Interviewer: The target is Doc toxin, the death on curing protein, from Cyclobacteriaceae.

Target sequence: MEVRFSEWAKICLKEIYDHYSEEASPEKATEIVNKIIDRAETLDNYPDRGRVEDDLISLGKGHRYLQEYHYKIIYKVDSEIVIVTDIFSNYQKPTKKPKRNK

Starting nanobody, numbered sequentially along the chain: QVQLVESGGGVVQPGRSLRLSCAASGFTDYYYEPGWYRQAPGKQRELVASINSRDGSTNYADSVKGRFTISRDNSKNTMYLQMNSLKPEDTAVYYCATIYKIPVIGITHEHWGQGTQVTVSS

The two are predicted to dock like this:
């Protein structure tokens, strides 16, 4: 099963990259973002392994998540494709999730 | 910050050997591809040998296969190039380098050493 990142998810990864590149180094930022991507890419064989994302039940699209560092990797399965819709920090308010994962 | 320092270059006769060293700092072991490159006068810089850090596989330019061996010692953060059976056409400045990539978001970083001269002359 193919794993794709939405444009919003790519923006989130870029923001994470920029944050750690400034706070530590480009090399550390690369490590962190690649671990998040590698974690998400495990869904190619195991799309149901994530927990149901309760904050997105109202969207009705079956969002689930994996955890890496303090980030939720939020995804859904659409037409035999896993779509990562968001990389959500555990430090952000849950009320922002529906807008980010439409 | 990644810093790379090459050593071990010099002037040698054809058929002799040299071992290049690249001392490195700031590597992450998982998401980089360290390697040796060379540039002869008037030519483009070319890959000589590299290591894929994820699986440890090596890649060599055809012109050096069977003669050169890339290796690394993680306990010393040092990469090596063993160059055997040197030929005049191996004369070049040799650079160690590492490349970090995140294709999903289009990020590529390259870090290069200052280079070390290898001259093979009769």
């Amino acid at each position: 099963m193919e794993v794709r990142f939405s444009e919003w998810a790519k923006i989130c990864l870029k923001e994470i990259y920029d944050h750690y590149s400034e706070e530590a180094s480009p090399e550390k930022a690369t490590e962190i973002v690649n671990k998040i991507i590698d974690r998400a890419e495990t869904l190619d064989n195991y799309p149901d392994r994530g927990r149901v994302e309760d904050d997105l039940i109202s969207l009705g699209k079956g969002h689930r998540y994996l955890q890496e560092y303090h980030y939720k990797i939020i995804y859904k399965v659409d037409s035999e494709i896993v779509i990562v819709t968001d990389i959500f920090s555990n430090y952000q308010k849950p009320t922002k999730k529906p807008k980010r994962n439409k | 910050q990644v810093q790379l320092v090459e050593s071990g270059g010099g002037v040698v006769q054809p058929g002799r050997s040299l071992r290049l060293s690249c001392a490195a700092s700031g590597f992450t072991d998982y998401y980089y591809e360290p390697g040796w490159y060379r540039q002869a006068p008037g030519k483009q810089r070319e890959l000589v040998a590299s290591i894929n850090s994820r699986d440890g596989s090596t890649n060599y330019a055809d012109s050096v296969k069977g003669r050169f061996t890339i290796s690394r010692d993680n306990s010393k953060n040092t990469m090596y190039l063993q160059m055997n059976s040197l030929k005049p056409e191996d004369t070049a400045v040799y650079y160690c380098a590492t490349i970090y990539k995140i294709p999903v978001i289009g990020i590529t970083h390259e870090h290069w050493g200052q280079g070390t001269q290898v001259t093979v002359s009769s």

Designer: Every structure and binding effect here is computed rather than measured.

Interviewer: Indicate whether changing the binder's threonine 28 to serine and arginine 54 to serine raises, lowers or preserves binding.

Designer: Thr28 in CDR1 grazes target Glu31, and Arg54 in CDR2 forms a salt bridge with target Asp38. Predicted binding is roughly preserved, so the starting design remains the parent, the design each step builds on. Ser28 rests against target Glu27, while the salt bridge disappears, suggesting it is dispensable here.

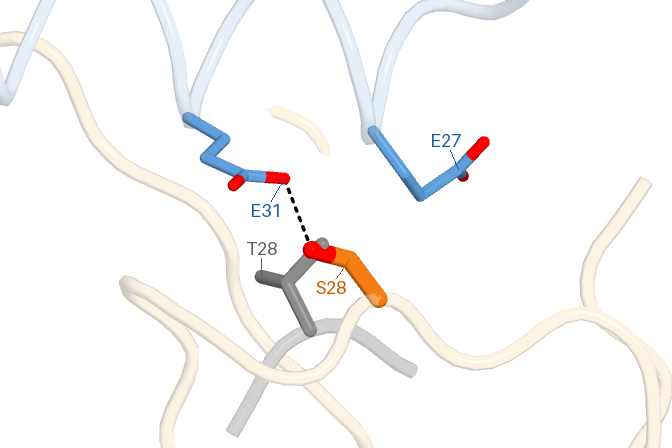
Threonine 28 to serine near target Glu27 and Glu31, with the old side chain gray, the new one orange and target residues blue. Only one of the repeated predictions is pictured each time, with dashes for its possible hydrogen bonds; the text goes by what most predictions agree on, which may be fewer bonds.

Interviewer: Does changing arginine 54 to asparagine, isoleucine 102 to glutamine and histidine 109 to tryptophan strengthen binding?

Designer: Besides the Arg54 bridge, this involves CDR3, where Ile102 touches target Tyr17, Thr30, Val33 and Asn34, and His109 meets target Pro26 and hydrogen-bonds to Tyr17. No, predicted binding gets much weaker, and the parent stays. No reliable binding pose emerges, perhaps because polar glutamine suits that largely nonpolar patch poorly.

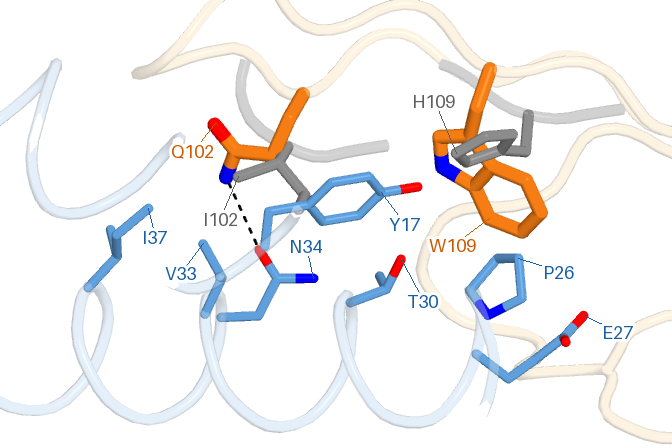
Isoleucine 102 to glutamine and histidine 109 to tryptophan, near target Tyr17, Pro26 and Val33.

Interviewer: Is it true that tyrosine 100 to threonine and proline 103 to glutamate, both in CDR3, would leave binding unaffected?

Designer: Tyr100 lies against target Glu27 and Thr30, while Pro103 has no lasting contact. No, binding is predicted to rise, and this becomes the parent. Thr100 only brushes target Thr30 and Asn34, binder Glu103 stays free, and binder Tyr32 now reaches Thr30. These contacts don't clearly explain the gain.

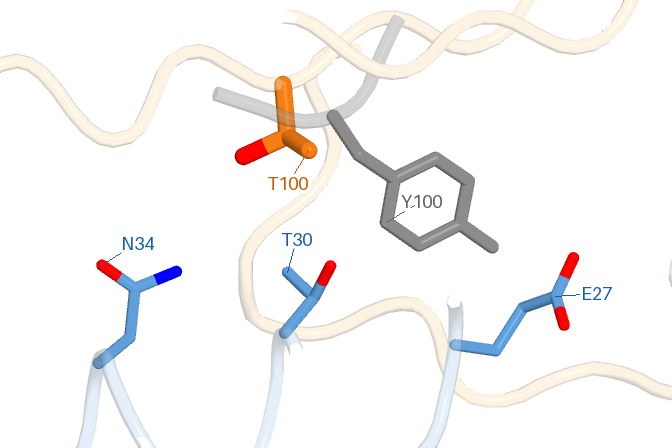
Tyrosine 100 to threonine, near target Glu27, Thr30 and Asn34.

Interviewer: Could aspartate 29 to serine, threonine 100 to phenylalanine and isoleucine 102 to valine give the binder a tighter hold?

Designer: Asp29 in CDR1 has no steady partner, Thr100 makes those light contacts, and Ile102 touches target Tyr17 and Thr30. Yes, the modelled hold is tighter, and all three replacements carry forward. Ser29 grazes target Glu31, Phe100 covers target Glu27 and Thr30, and Val102 meets target Tyr17, Thr30 and Val33. Binder Lys101 also regains a backbone hydrogen bond to target Asn34. The loop may sit better, though no single replacement can take the credit.

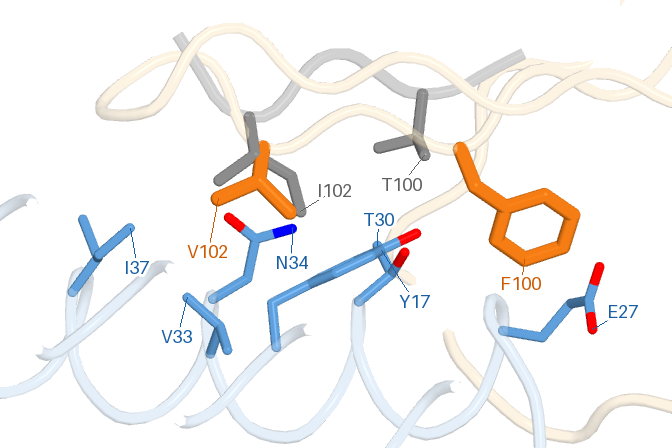
Isoleucine 102 to valine and threonine 100 to phenylalanine, near target Tyr17, Glu27, Thr30 and Val33.

Interviewer: Does changing the binder's phenylalanine 27 to arginine, phenylalanine 100 to arginine and lysine 101 to threonine raise, lower or preserve binding?

Designer: Both rings lean on target Glu27, Phe100 also on target Thr30, and Lys101 supplies that backbone bond. It lowers predicted binding sharply, so the parent stays. The complex has no dependable arrangement. Arginine might seem suited to glutamate, but ring packing may matter more here than charge.

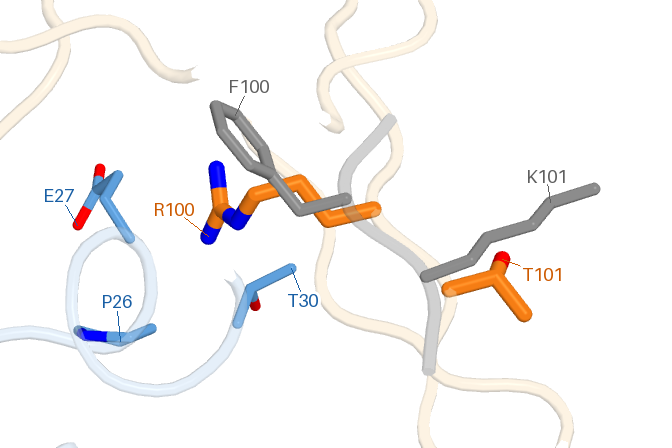
Phenylalanine 100 to arginine and lysine 101 to threonine, near target Pro26, Glu27 and Thr30.

Interviewer: Do tyrosine 31 to isoleucine, serine 53 to isoleucine and phenylalanine 100 to tyrosine strengthen binding?

Designer: Tyr31 in CDR1 spans target Glu31, Asn34, Lys35 and Asp38, hydrogen-bonding to the last. Binder Ser53 is free, and Phe100 covers target Glu27 and Thr30. No, computed binding is far weaker, and the step is dropped. Tyr100 keeps the ring's contacts and Ile53 adds none, but Ile31 retains only target Asn34, pointing to the loss of tyrosine's broad face.

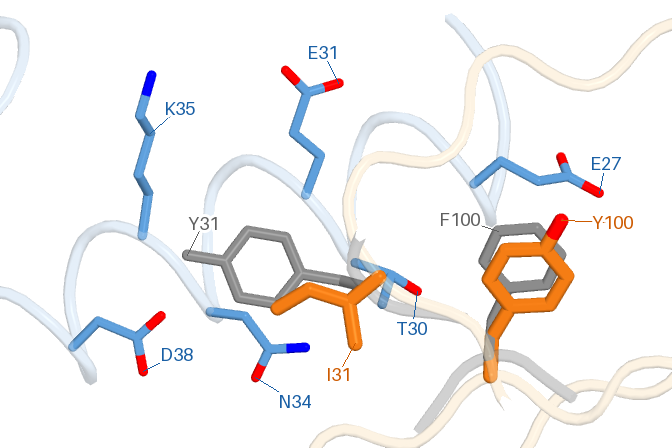
Tyrosine 31 to isoleucine and phenylalanine 100 to tyrosine, near target Glu27, Thr30, Asn34 and Asp38.

Interviewer: Would changing the binder's proline 34 to valine and aspartate 55 to glycine leave binding unaffected?

Designer: These sit in CDR1 and CDR2 respectively, neither steadily touching the target. No, predicted binding rises, making this the parent. The new residues form no steady contacts either, and binder Val2 and Tyr31 lose their packing against target Glu27 and Asp38 respectively. Contacts don't explain the improvement, though altered backbone freedom might help the loops settle.

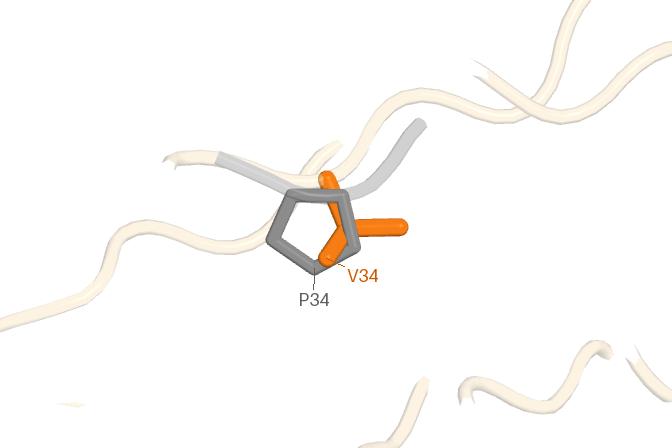
Proline 34 to valine, with no target residue close enough to draw.

Interviewer: Could tyrosine 31 to proline and phenylalanine 100 to methionine tighten the hold?

Designer: Tyr31 lies along target Glu31, Asn34 and Lys35, and Phe100 over target Glu27 and Thr30. No, the expected hold is much looser, and the parent stands. Pro31 loses contact, Met100 keeps only Glu27, and the binder's Arg54 salt bridge goes. Removing both rings probably strips away packing along this target helix.

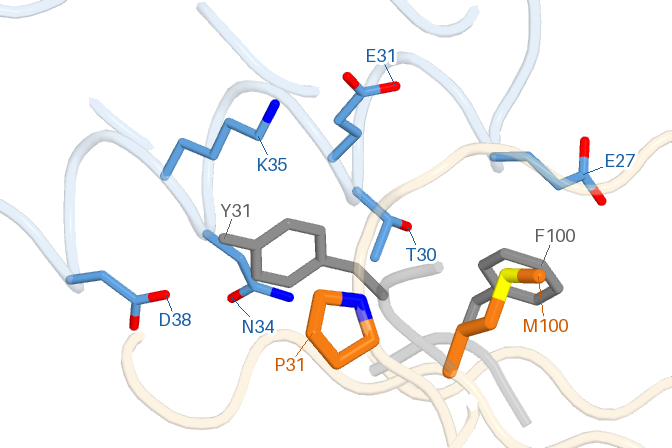
Tyrosine 31 to proline and phenylalanine 100 to methionine, near target Glu27, Thr30, Glu31 and Lys35.

Interviewer: Indicate whether serine 29 to asparagine with valine 102 to glutamine raises, lowers or preserves binding.

Designer: Ser29 touches target Glu31, and Val102 sits among target Tyr17, Thr30 and Val33. It greatly lowers modelled binding, so neither is kept. Asn29 holds its contact, but Gln102 leaves the patch for target Ile37 and a hydrogen bond to Asn34, while binder Lys101 loses its backbone bond. The new bond seems poor compensation for the lost packing.

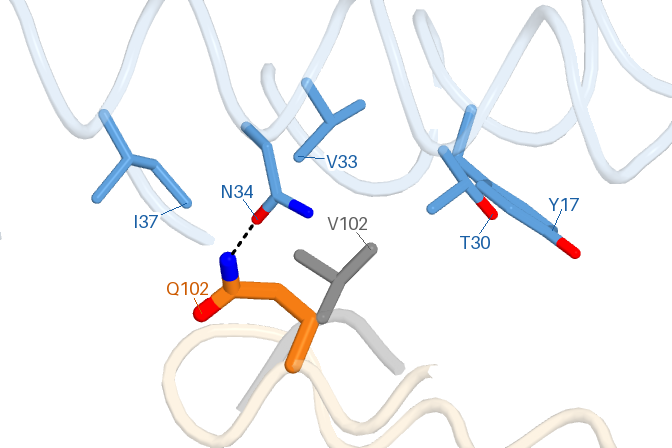
Valine 102 to glutamine, near target Tyr17, Val33, Asn34 and Ile37.

Interviewer: Does binding strengthen with serine 29 to aspartate, valine 102 to isoleucine and histidine 109 to glutamate?

Designer: Ser29 and Val102 have the contacts just described, and in this parent His109 touches target Pro26 and hydrogen-bonds to Glu27. No, predicted binding weakens greatly, and the parent remains. No trustworthy pose appears. Both Asp29 and Ile102 occur in the starting binder, so suspicion falls on Glu109, which target Glu27 may repel.

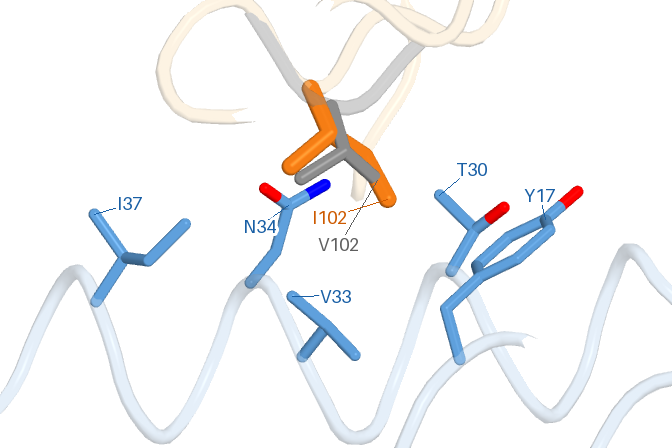
Valine 102 to isoleucine, near target Tyr17, Thr30 and Val33.

Interviewer: Is it true that phenylalanine 27 to valine and serine 29 to aspartate would leave binding unaffected?

Designer: These CDR1 residues rest against target Glu27 and Glu31 respectively. No, computed binding drops, and the parent is retained. Both contacts vanish. Valine may be too short to reach, and aspartate may be pushed away by the acidic surface.

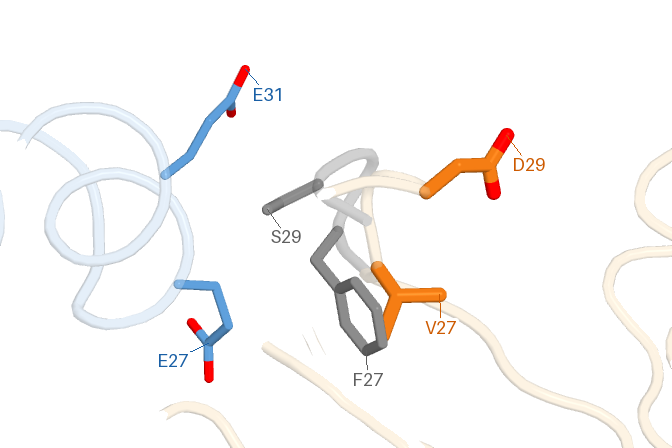
Serine 29 to aspartate and phenylalanine 27 to valine, near target Glu27 and Glu31.

Interviewer: Could tyrosine 31 to asparagine and isoleucine 105 to tryptophan give a tighter hold?

Designer: Tyr31 covers target Glu31, Asn34 and Lys35, while Ile105 in CDR3 meets Lys10, Leu13 and Lys14 on another target helix. No, the predicted hold is far looser, and both are discarded. The binder's placement is uncertain. Asparagine offers less packing surface and tryptophan may crowd its site, but their effects can't be separated.

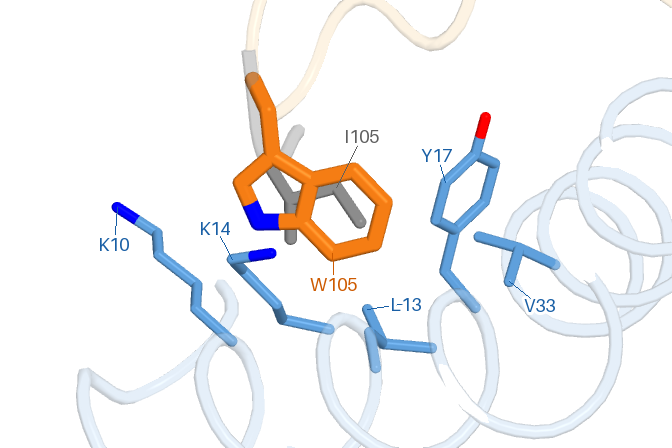
Isoleucine 105 to tryptophan, near target Lys10, Leu13 and Lys14.

Interviewer: Does tyrosine 31 to isoleucine with histidine 109 to asparagine raise, lower or preserve binding?

Designer: Tyr31 has those same partners, and His109 engages target Pro26 and Glu27. It lowers predicted binding steeply, leaving the parent in place. Ile31 has no lasting contact, and Asn109 trades histidine's partners for a hydrogen bond to target Tyr17. Binder Tyr30 picks up target Glu31 and Asn34, apparently without making up the loss.

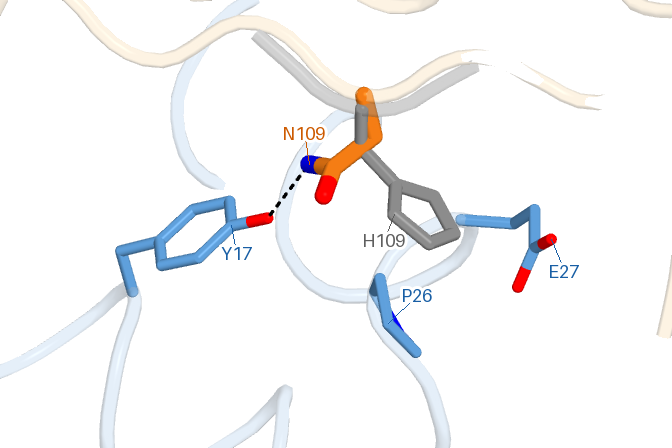
Histidine 109 to asparagine, near target Tyr17, Pro26 and Glu27.

Interviewer: Do tyrosine 31 to isoleucine, valine 102 to isoleucine and histidine 109 to glutamate strengthen binding?

Designer: This step involves the same two sites, plus Val102 against target Tyr17, Thr30 and Val33. No, modelled binding gets much weaker, and nothing carries forward. Without a credible pose, I can only infer that lost aromatic packing and repulsion from target Glu27 may combine.

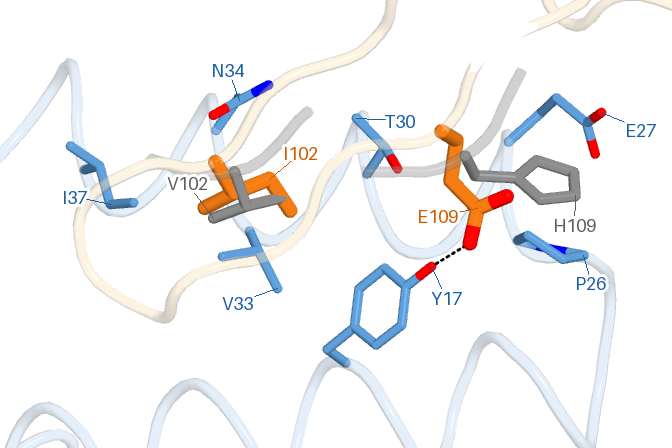
Valine 102 to isoleucine and histidine 109 to glutamate, near target Tyr17, Pro26, Glu27 and Val33.

Interviewer: Would binding be unaffected by lysine 101 to proline and valine 102 to tyrosine?

Designer: Lys101 bonds through its backbone to target Asn34, next to Val102 in the patch around target Val33. No, binding is expected to drop heavily, so the parent stays. There is no convincing complex to inspect. Proline restricts the backbone and lacks an amide hydrogen, while tyrosine may be too bulky for valine's place.

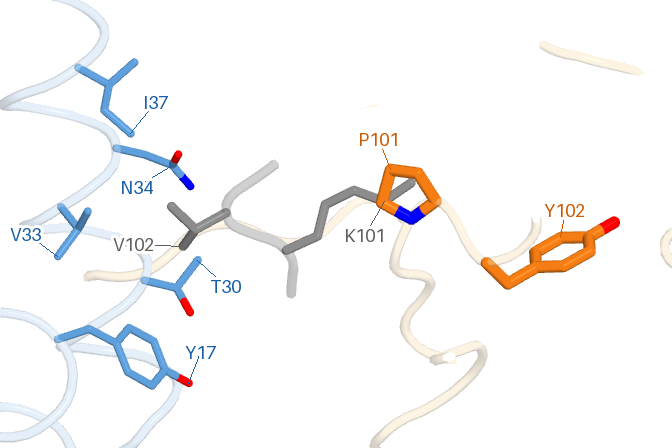
Valine 102 to tyrosine and lysine 101 to proline, overlaid on the parent's pose near target Tyr17, Val33 and Asn34.

Interviewer: Could phenylalanine 27 to methionine and phenylalanine 100 to serine tighten the binder's hold?

Designer: Both rings touch target Glu27, and Phe100 also touches target Thr30. No, the computed hold is much looser, and the step is set aside. The pose is unresolved, but a flexible chain and a small polar group plausibly fail to replace two flat surfaces.

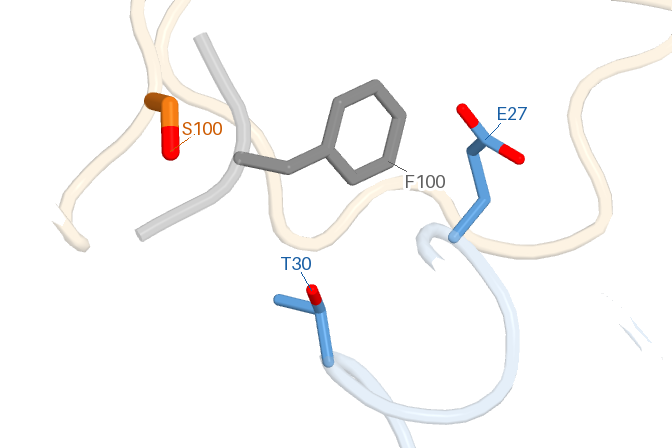
Phenylalanine 100 to serine, overlaid on the parent's pose near target Glu27 and Thr30.

Interviewer: Indicate whether serine 29 to lysine with phenylalanine 100 to asparagine raises, lowers or preserves binding.

Designer: Ser29 meets target Glu31, and Phe100 target Glu27 and Thr30. It lowers predicted binding by a wide margin, and the parent holds. No reliable placement results. Lost ring packing may contribute, although an earlier parent manages with threonine there, so lysine could share the blame.

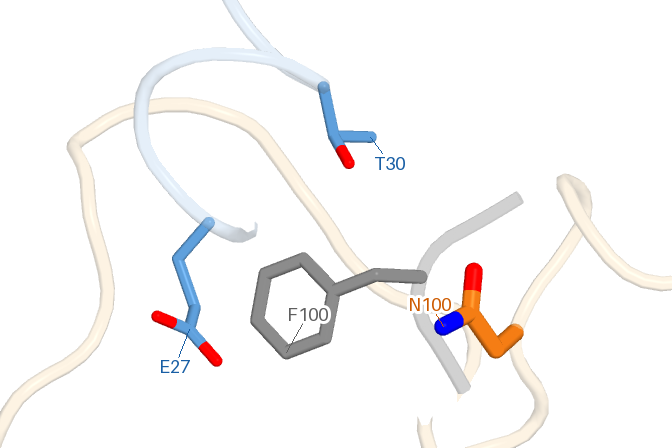
Phenylalanine 100 to asparagine, overlaid on the parent's pose near target Glu27 and Thr30.

Interviewer: Does serine 29 to arginine with histidine 109 to leucine strengthen binding?

Designer: Ser29 lies against target Glu31, while His109 touches target Pro26 and hydrogen-bonds to Glu27. No, predicted binding is far weaker, and the parent stays. Leu109 touches both of histidine's partners, but its side chain cannot hydrogen-bond. Arg29 finds no steady partner, and binder Tyr31 loses its packing, suggesting that CDR1 shifts.

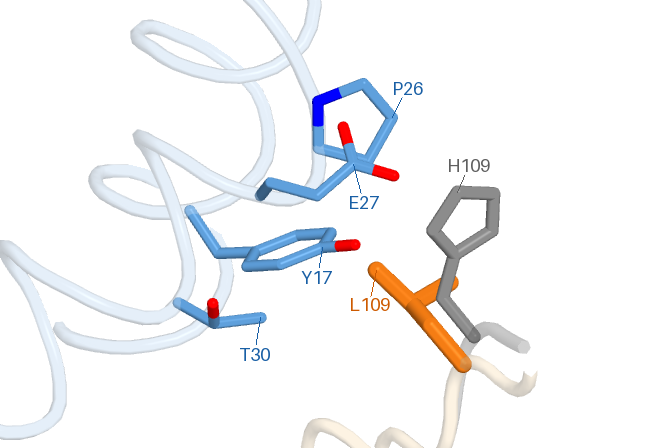
Histidine 109 to leucine, near target Tyr17, Pro26, Glu27 and Thr30.

Interviewer: Which design comes out best overall?

Designer: The parent from step seven, which differs from the start by Ser29, Val34, Gly55, Phe100, Val102 and Glu103. It is predicted to bind far better, with a confidently modelled interface.

Its sequence is: QVQLVESGGGVVQPGRSLRLSCAASGFTSYYYEVGWYRQAPGKQRELVASINSRGGSTNYADSVKGRFTISRDNSKNTMYLQMNSLKPEDTAVYYCATIFKVEVIGITHEHWGQGTQVTVSS

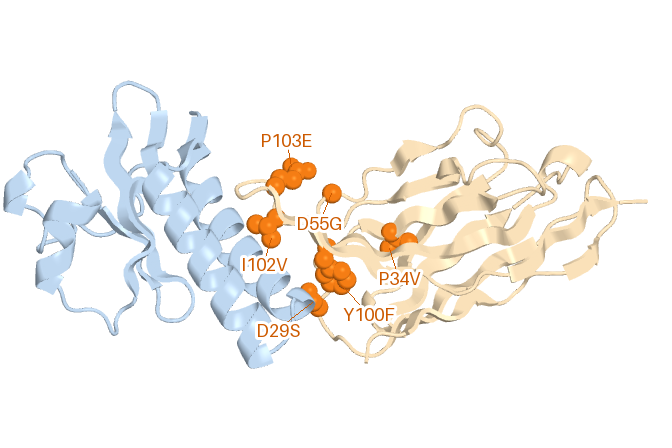
The whole final complex, with the target pale blue, the binder pale orange and side chains that differ from the start as orange spheres.

Interviewer: What does this target want from a binder?

Designer: The predictions favor nonpolar CDR3 side chains against its helices. Compact Val102 fits target Tyr17, Thr30 and Val33, and Val104 meets target Phe5, Lys10 and Ile37. Ile105 and Ile107 together cover target Lys10, Leu13, Lys14 and Tyr17. They also favor aromatic rings at binder positions 27, 31 and 100, along the target stretch from Glu27 to Lys35, and a small neutral residue at binder position 29.

The preferred polar links run from binder His109 and His111 to target Glu27, and from the binder's Lys101 backbone to target Asn34. The Arg54 salt bridge looks less important, at least in the starting design.

In the binder, the predictions argue against losing Tyr31 or His109, putting polar or bulky residues at 102, enlarging 105, or adding positive charges simply because target glutamates are nearby. Every step combines replacements, so each of these preferences remains an inference.